# Mutating a minibinder against a Planctomycetales acyltransferase

The target is acyl-[acyl-carrier-protein]--UDP-N-acetylglucosamine O-acyltransferase from Planctomycetales.

Target sequence: MATYIADSAVVDPRAEIAEDVHIGPFCVIGPHVTIGRGTRLENSVTVMGHVTIGEENHLFPHTVIGGHPGS

Starting binder: GELLSAEEAKKKIKEIFKKNYGKEPKVEIEKEENGFYIVIEQSENGSIANFLLRKPKEGKSNFIKMYLDEEEGRYLIIEVKNDKLIVEQKRED

Modelled complex:
Amino acid sequence: MATYIADSAVVDPRAEIAEDVHIGPFCVIGPHVTIGRGTRLENSVTVMGHVTIGEENHLFPHTVIGGHPGS
Amino acid sequence: GELLSAEEAKKKIKEIFKKNYGKEPKVEIEKEENGFYIVIEQSENGSIANFLLRKPKEGKSNFIKMYLDEEEGRYLIIEVKNDKLIVEQKRED
């Protein structure tokens, strides 16, 4: 059914978040990010830049994707 | 694209990062029953990517695609196919 996004997460409204996604506390998701069905982001995951993540993946706490200097 | 073992994929990721960011990251990849556990540690900014890239369901794809250079449309894709990985640097047409 539904995607869960923790109250403390900051998800840009332009991000494309599919159904059944779990976004844990303190995550930061940028405007050019796409996250596929069933993917789970644990706490404190940052995804910035232009990033597409497929389905049913699992990003563990404190993961940073796309956070390069100058981006 | 070319299907790679975990060791081959690790080497390819290191090459791509070094080419694009000037320094080789630490990379660990461990094959699990349902996918690949991947850790990439970039020394320049201390970033750590730590994730399980799961084998796709029937008719689905499982990957992480990230742009290396947005203006050139150059990107990295890490994809699971069968029990192997595809790691490529590509450019949008």

All structures and binding changes here are computed predictions, not experimental observations.

## Mutant 1: N to V at position 50, N to K at position 62

The binder's N50, in strand 3, pairs its backbone with target F60, rests against that residue and hydrogen-bonds to T63. Its N62, in strand 4, hydrogen-bonds to target N57 and the E55 backbone.

The prediction is a much worse binder, with no reliable placement on the target. Losing an amide may matter at either site. The starting design remains the running best.

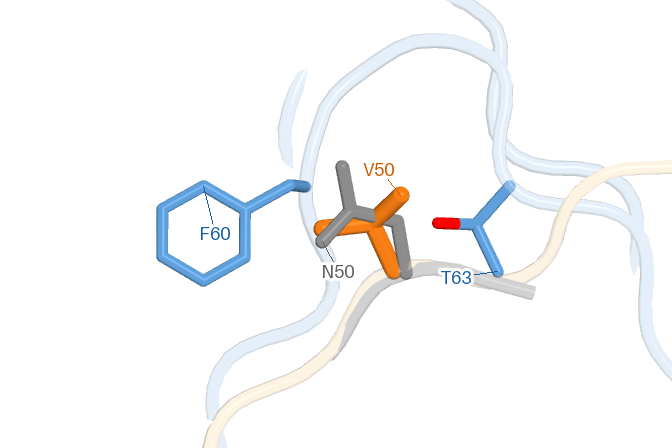
N to V at position 50 near target F60 and T63, with the old side chain gray, the new one orange and target residues blue. Throughout, dashed lines are the polar contacts of just the one model drawn; the discussion ignores those that don't recur across predictions.

## Mutant 2: L to E at position 52, K to M at position 65

The binder's L52, in strand 3, pairs with the backbone of target H58 and lies against F60. Its K65, in strand 4, pairs with target T52.

In complex with the target, this variant is predicted to reduce affinity and is dropped. Those contacts survive and M65 adds packing against T52, but binder R54 loses its hydrogen bond to the target's E56 backbone. A carboxylate may be a poor neighbor for the F60 ring.

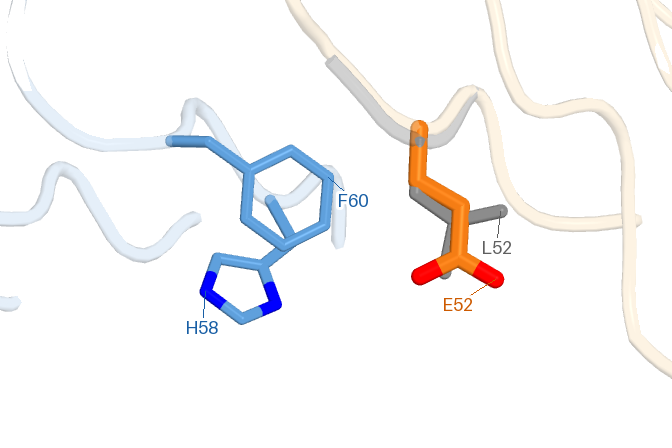
L to E at position 52, with target H58 and F60.

## Mutant 3: S to A at position 61, N to L at position 62

The binder's loop residue S61 only grazes target E55, while N62 hydrogen-bonds to that residue's backbone and to N57.

This pair badly hurts predicted binding, and no dependable complex emerges. Leucine cannot make the amide's hydrogen bonds, so position 62 is the likelier cause.

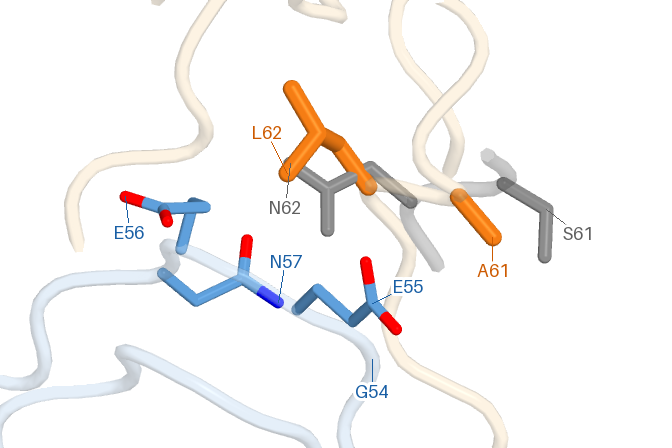
N to L at position 62 and S to A at position 61, with target G54 through N57.

## Mutant 4: K to E at position 57, K to Y at position 65

The binder's loop residue K57 forms a salt bridge with target E56, and K65 pairs with the target's T52 backbone.

The computed consequence for complex formation is a large loss, with the binder's position unresolved. Reversing the charge beside E56 plausibly causes repulsion, though the bulky tyrosine could contribute.

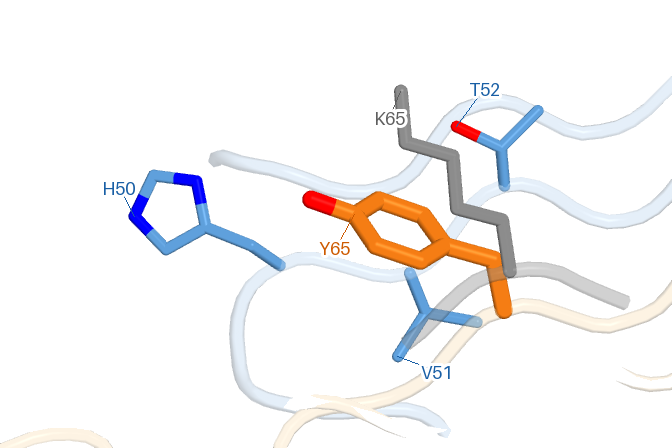
K to Y at position 65, with target H50, V51 and T52.

## Mutant 5: R to N at position 54, K to H at position 60

The binder's R54, in strand 3, lies along target E56, hydrogen-bonds to its backbone and uses its own backbone to bond to N57. Binder K60, in a loop, forms a salt bridge with target E55.

My read of the prediction is a large loss in affinity. No credible arrangement appears, perhaps because both mutations withdraw positive charge from this acidic loop.

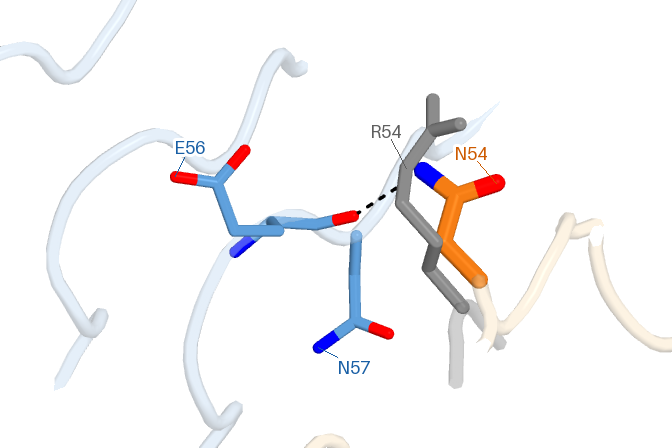
R to N at position 54, with target E56 and N57.

## Mutant 6: Q to E at position 42, I to F at position 64

The binder's Q42, in strand 2, brushes target H68. Its I64, in strand 4, nestles against target I53.

Incorporating these mutations is expected to reduce affinity sharply, and the docking becomes uncertain. Phenylalanine may be too large for the space beside I53.

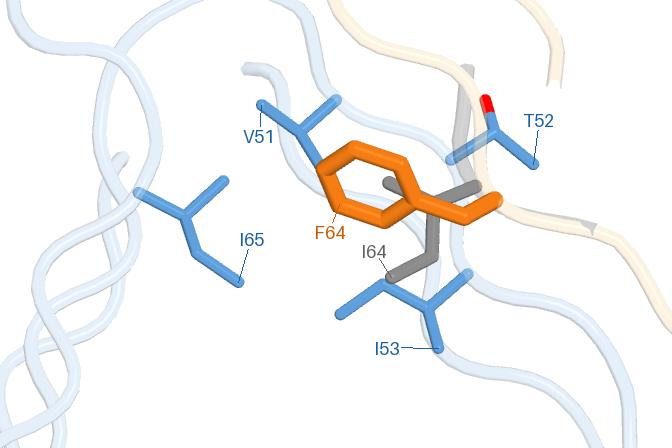
I to F at position 64, with target V51, T52, I53 and I65.

## Mutant 7: K to L at position 57, K to D at position 60

These binder lysines form salt bridges with target E56 and E55, respectively.

The prediction is a worse binder, so it is set aside. L57 hardly reaches E56, and D60 has no lasting target contact. Replacing both positive charges, one with an acid, probably weakens attraction to the glutamates.

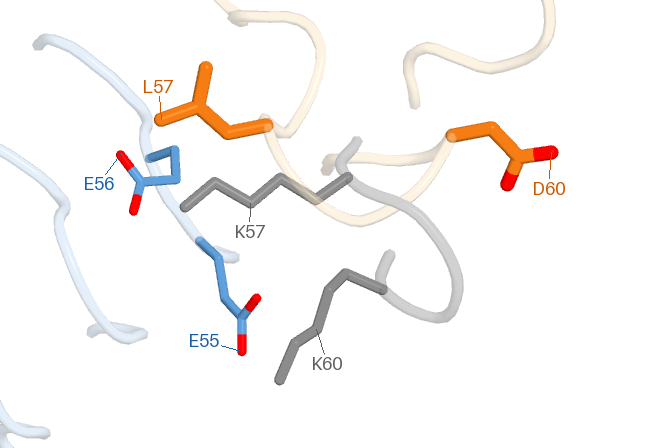
K to L at position 57 and K to D at position 60, with target E55 and E56.

## Mutant 8: I to Y at position 48, N to S at position 50

In binder strand 3, I48 pairs with the backbone of target V64, and N50 engages target F60 and T63.

This variant is predicted to be strongly affinity-reducing, with no trustworthy bound structure. Serine may be too small to stand in for N50, although the tyrosine's effect cannot be separated.

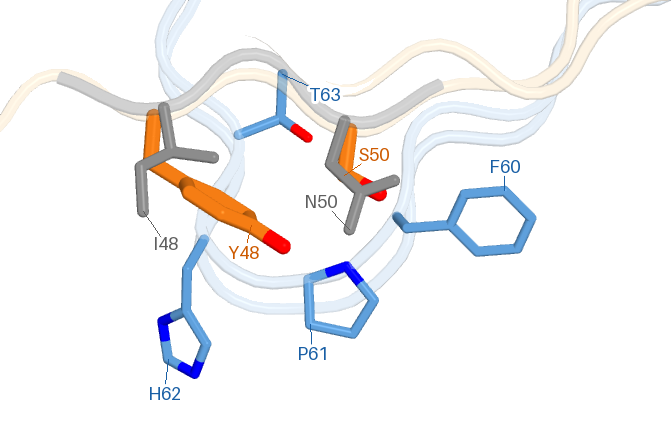
N to S at position 50 and I to Y at position 48, with target F60 through T63.

## Mutant 9: F to Q at position 51, L to Y at position 52

The binder's F51 sits against target L59, and L52 against target F60.

The pair greatly hurts modelled binding and leaves the complex ill-defined. Glutamine is polar and tyrosine is bulky, so either could spoil this hydrophobic fit.

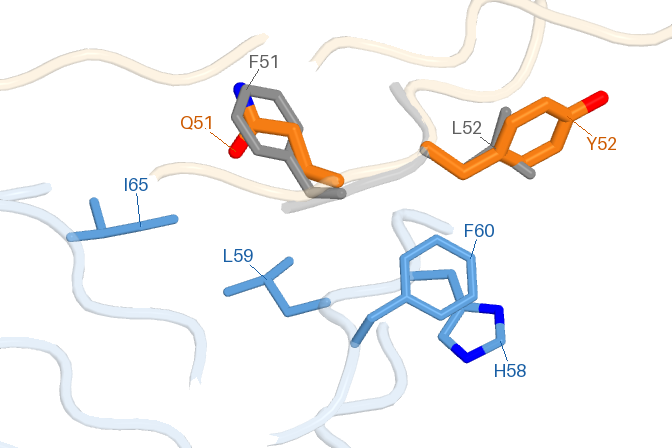
L to Y at position 52 and F to Q at position 51, with target H58, L59, F60 and I65.

## Mutant 10: I to L at position 13, R to K at position 54

The binder's I13, in helix 1, makes no persistent target contact. R54 engages target E56 and N57.

The computed consequence is no real difference, and the starting design stays the running best. L13 also lacks a steady contact. K54 keeps the E56 packing and N57 bond but not the bond to the E56 backbone, and binder K60 loses its salt bridge. The retained charge at position 54 may be what matters.

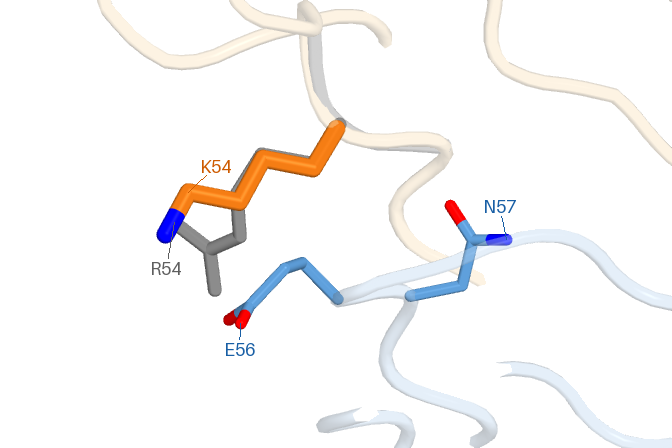
R to K at position 54, with target E56 and N57.

## Mutant 11: I to F at position 48, K to N at position 60

The binder's I48 pairs with target V64, and K60 bridges to target E55.

My read is a predicted loss in affinity, so neither mutation is kept. F48 preserves the pairing, N60 merely leans on E55, and binder K65 gains packing against target T52. Mutant 10 tolerated losing the same bridge, so the ring or the missing charge may be responsible.

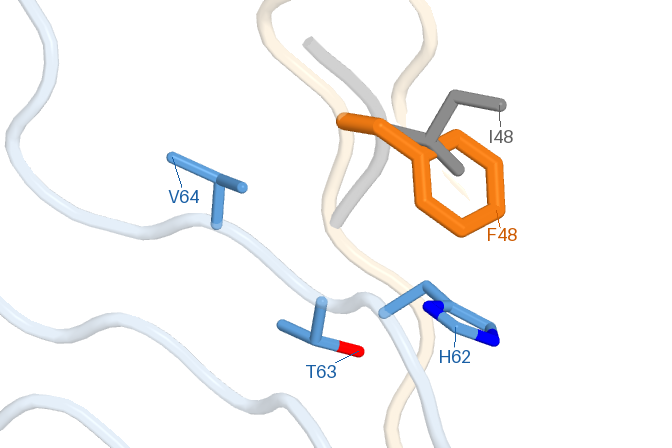
I to F at position 48, with target H62, T63 and V64.

## Mutant 12: I to L at position 48, L to M at position 52

The binder's I48 and L52 pair with target V64 and H58, and L52 also touches F60.

Incorporating both is expected to reduce affinity greatly, with no settled binding mode. The contacts do not explain why such conservative mutations cost so much.

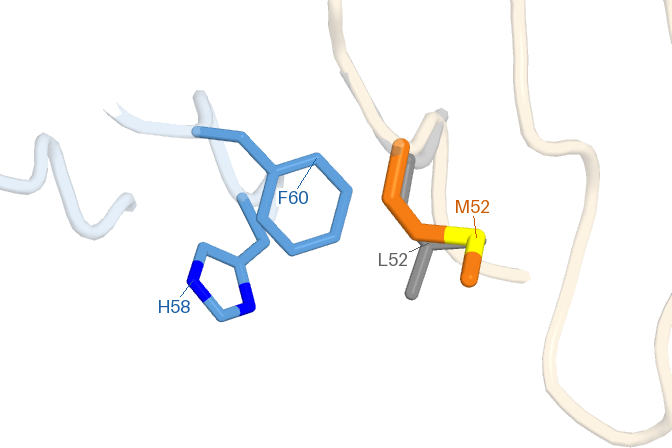
L to M at position 52, with target H58 and F60.

## Mutant 13: I to M at position 48, R to Y at position 54

The binder's I48 pairs with target V64, while R54 lies along target E56.

The prediction is a much worse binder that cannot be placed reliably. As in mutant 5, position 54 loses its positive charge, which is the likelier problem.

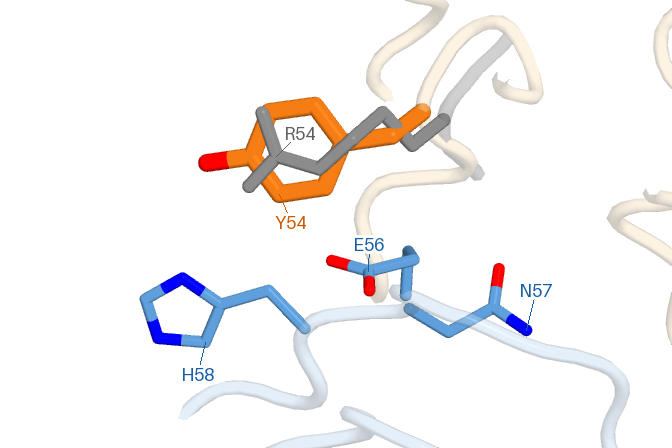
R to Y at position 54, with target E56, N57 and H58.

## Mutant 14: I to K at position 48, R to K at position 54

Again, binder I48 pairs with target V64, and R54 engages target E56 and N57.

This variant is predicted to enhance affinity and becomes the running best. K48 keeps the pairing, and K54 trades the bond to the E56 backbone for a salt bridge with its side chain. That bridge may help, but K54 made neither a bridge nor a gain in mutant 10, so K48 probably plays a part.

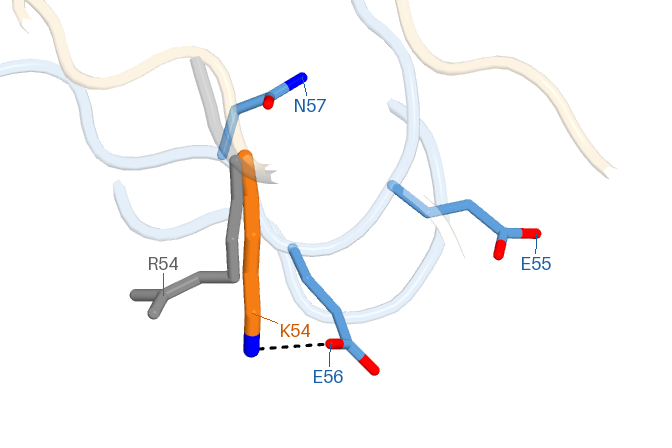
R to K at position 54, with target E55, E56 and N57.

## Mutant 15: S to R at position 47, F to L at position 63

In the running best, S47 of strand 3 only skims target V64. Binder F63, in strand 4, rests on target T52 and pairs with G54.

The pair helps predicted binding, and both mutations join the running best. R47 hydrogen-bonds to the backbone of target G66, L63 preserves the phenylalanine's contacts, and binder K60 loses its salt bridge. Arginine's longer reach is a plausible, though not isolated, source of the gain.

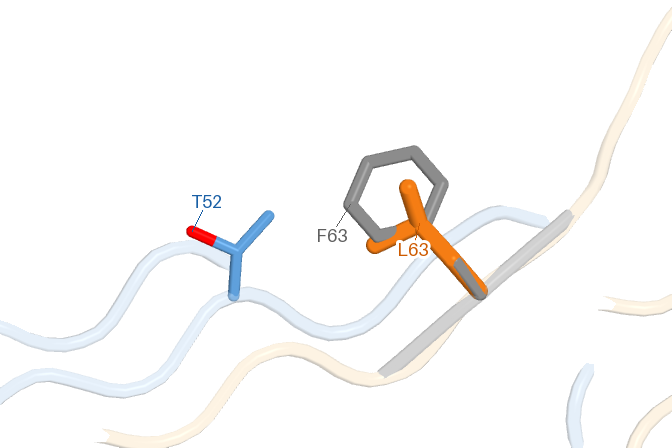
F to L at position 63, with target T52.

## Mutant 16: N to Y at position 50, I to S at position 64

The binder's N50 engages target F60 and T63, and I64 sits against target I53.

The computed consequence is a large loss, with no convincing complex, so mutant 15 stands. Tyrosine may crowd F60, while serine gives up hydrophobic surface facing I53.

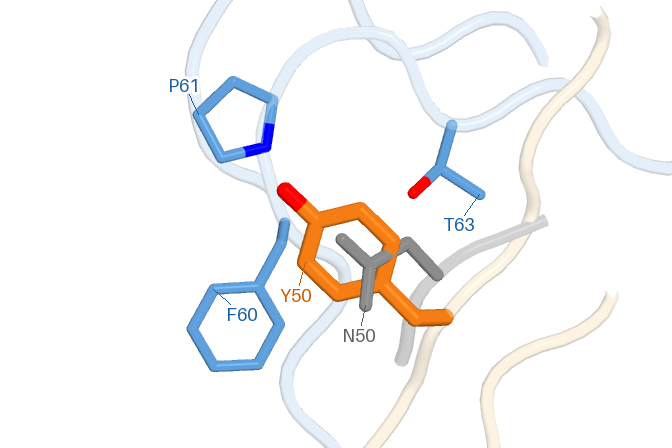
N to Y at position 50, with target F60, P61 and T63.

## Mutant 17: K to L at position 48, Y to S at position 67

The binder's K48 pairs with target V64. Its Y67, in strand 4, pairs with target H50 and lies against it.

My read is a predicted gain in affinity, making this the running best. Both backbone pairings remain, although the packing on H50 goes. Binder Y21 gains a hydrogen bond to target H68, and binder F51 and M66 now touch target I65. Removing the ring may let the chains settle closer. L48 is evidently tolerated here, which casts suspicion on M52 in mutant 12.

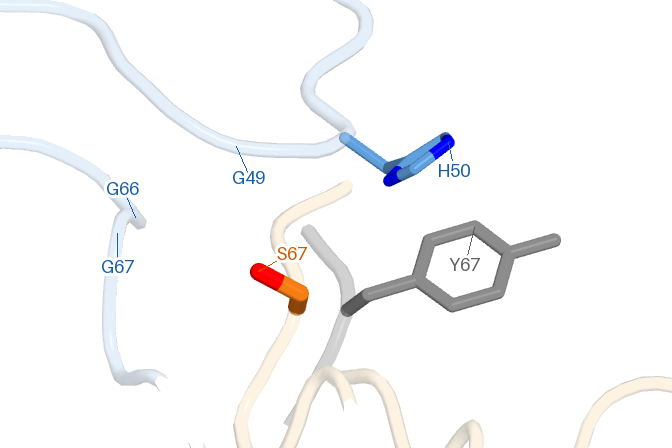
Y to S at position 67, with target G49, H50, G66 and G67.

## Mutant 18: K to L at position 54, M to V at position 66

The binder's K54 bridges to target E56 and bonds to N57. Its M66, in strand 4, touches target I65.

Incorporating these mutations is expected to reduce affinity sharply, and neither is kept. L54 retains only packing against E56, and V66 meets target V51 instead of I65. Binder S67 gains packing on target H50, but binder Y21 and E70 lose contact with target H68 and G49, respectively. The lost charge and shorter reach may both contribute.

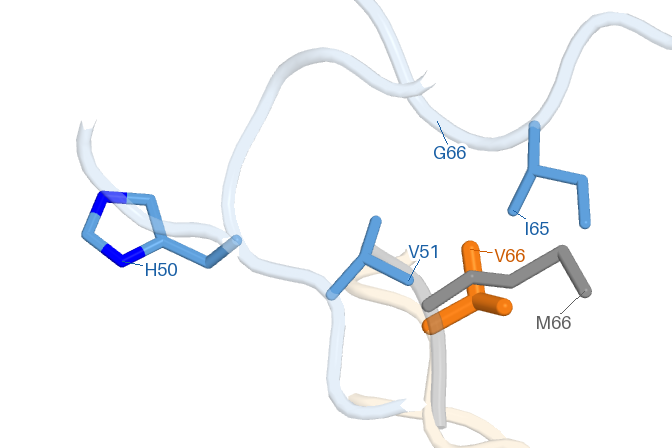
M to V at position 66, with target H50, V51, I65 and G66.

## What this target wants from a binder

Mutant 17 is the overall best, with a confidently modelled interface and far better predicted binding than the start. It carries R47, L48, K54, L63 and S67.

Final binder: GELLSAEEAKKKIKEIFKKNYGKEPKVEIEKEENGFYIVIEQSENGRLANFLLKKPKEGKSNLIKMSLDEEEGRYLIIEVKNDKLIVEQKRED

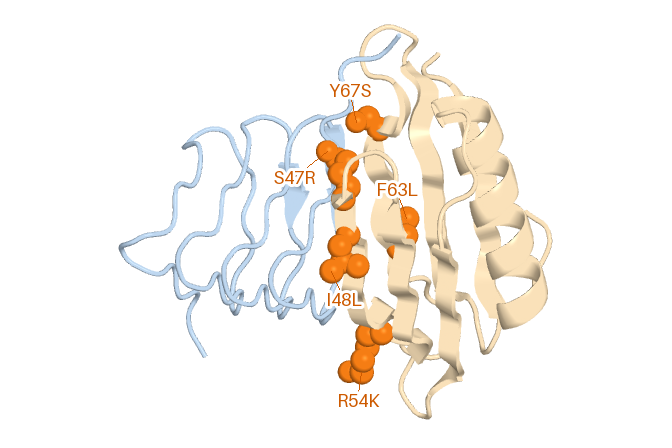
The final complex, with the target pale blue, the binder pale orange and side chains that differ from the start as orange spheres.

The predictions favor backbone pairing along two binder strands: positions 48, 50 and 52 with target V64, F60 and H58, and positions 63, 65 and 67 with target G54, T52 and H50. Around these, they favor hydrophobic F51, L52, I64 and M66 against target L59, F60, I53 and I65. Position 48 accepts isoleucine, lysine or leucine, depending on context, and positions 63 and 67 need no ring.

Among polar residues, the predictions favor asparagine at binder positions 50 and 62, a positive charge at 54 beside target E56, and arginine at 47 reaching target G66. Binder Y21 and E70 add hydrogen bonds to target H68 and H50. The K60 salt bridge appears dispensable.

The predictions disfavor acids facing target E55 and E56, neutral residues at binder position 54, aromatics at 48, and replacing N50, L52, N62 or I64. Because every mutant changes two residues, each of these preferences is an inference.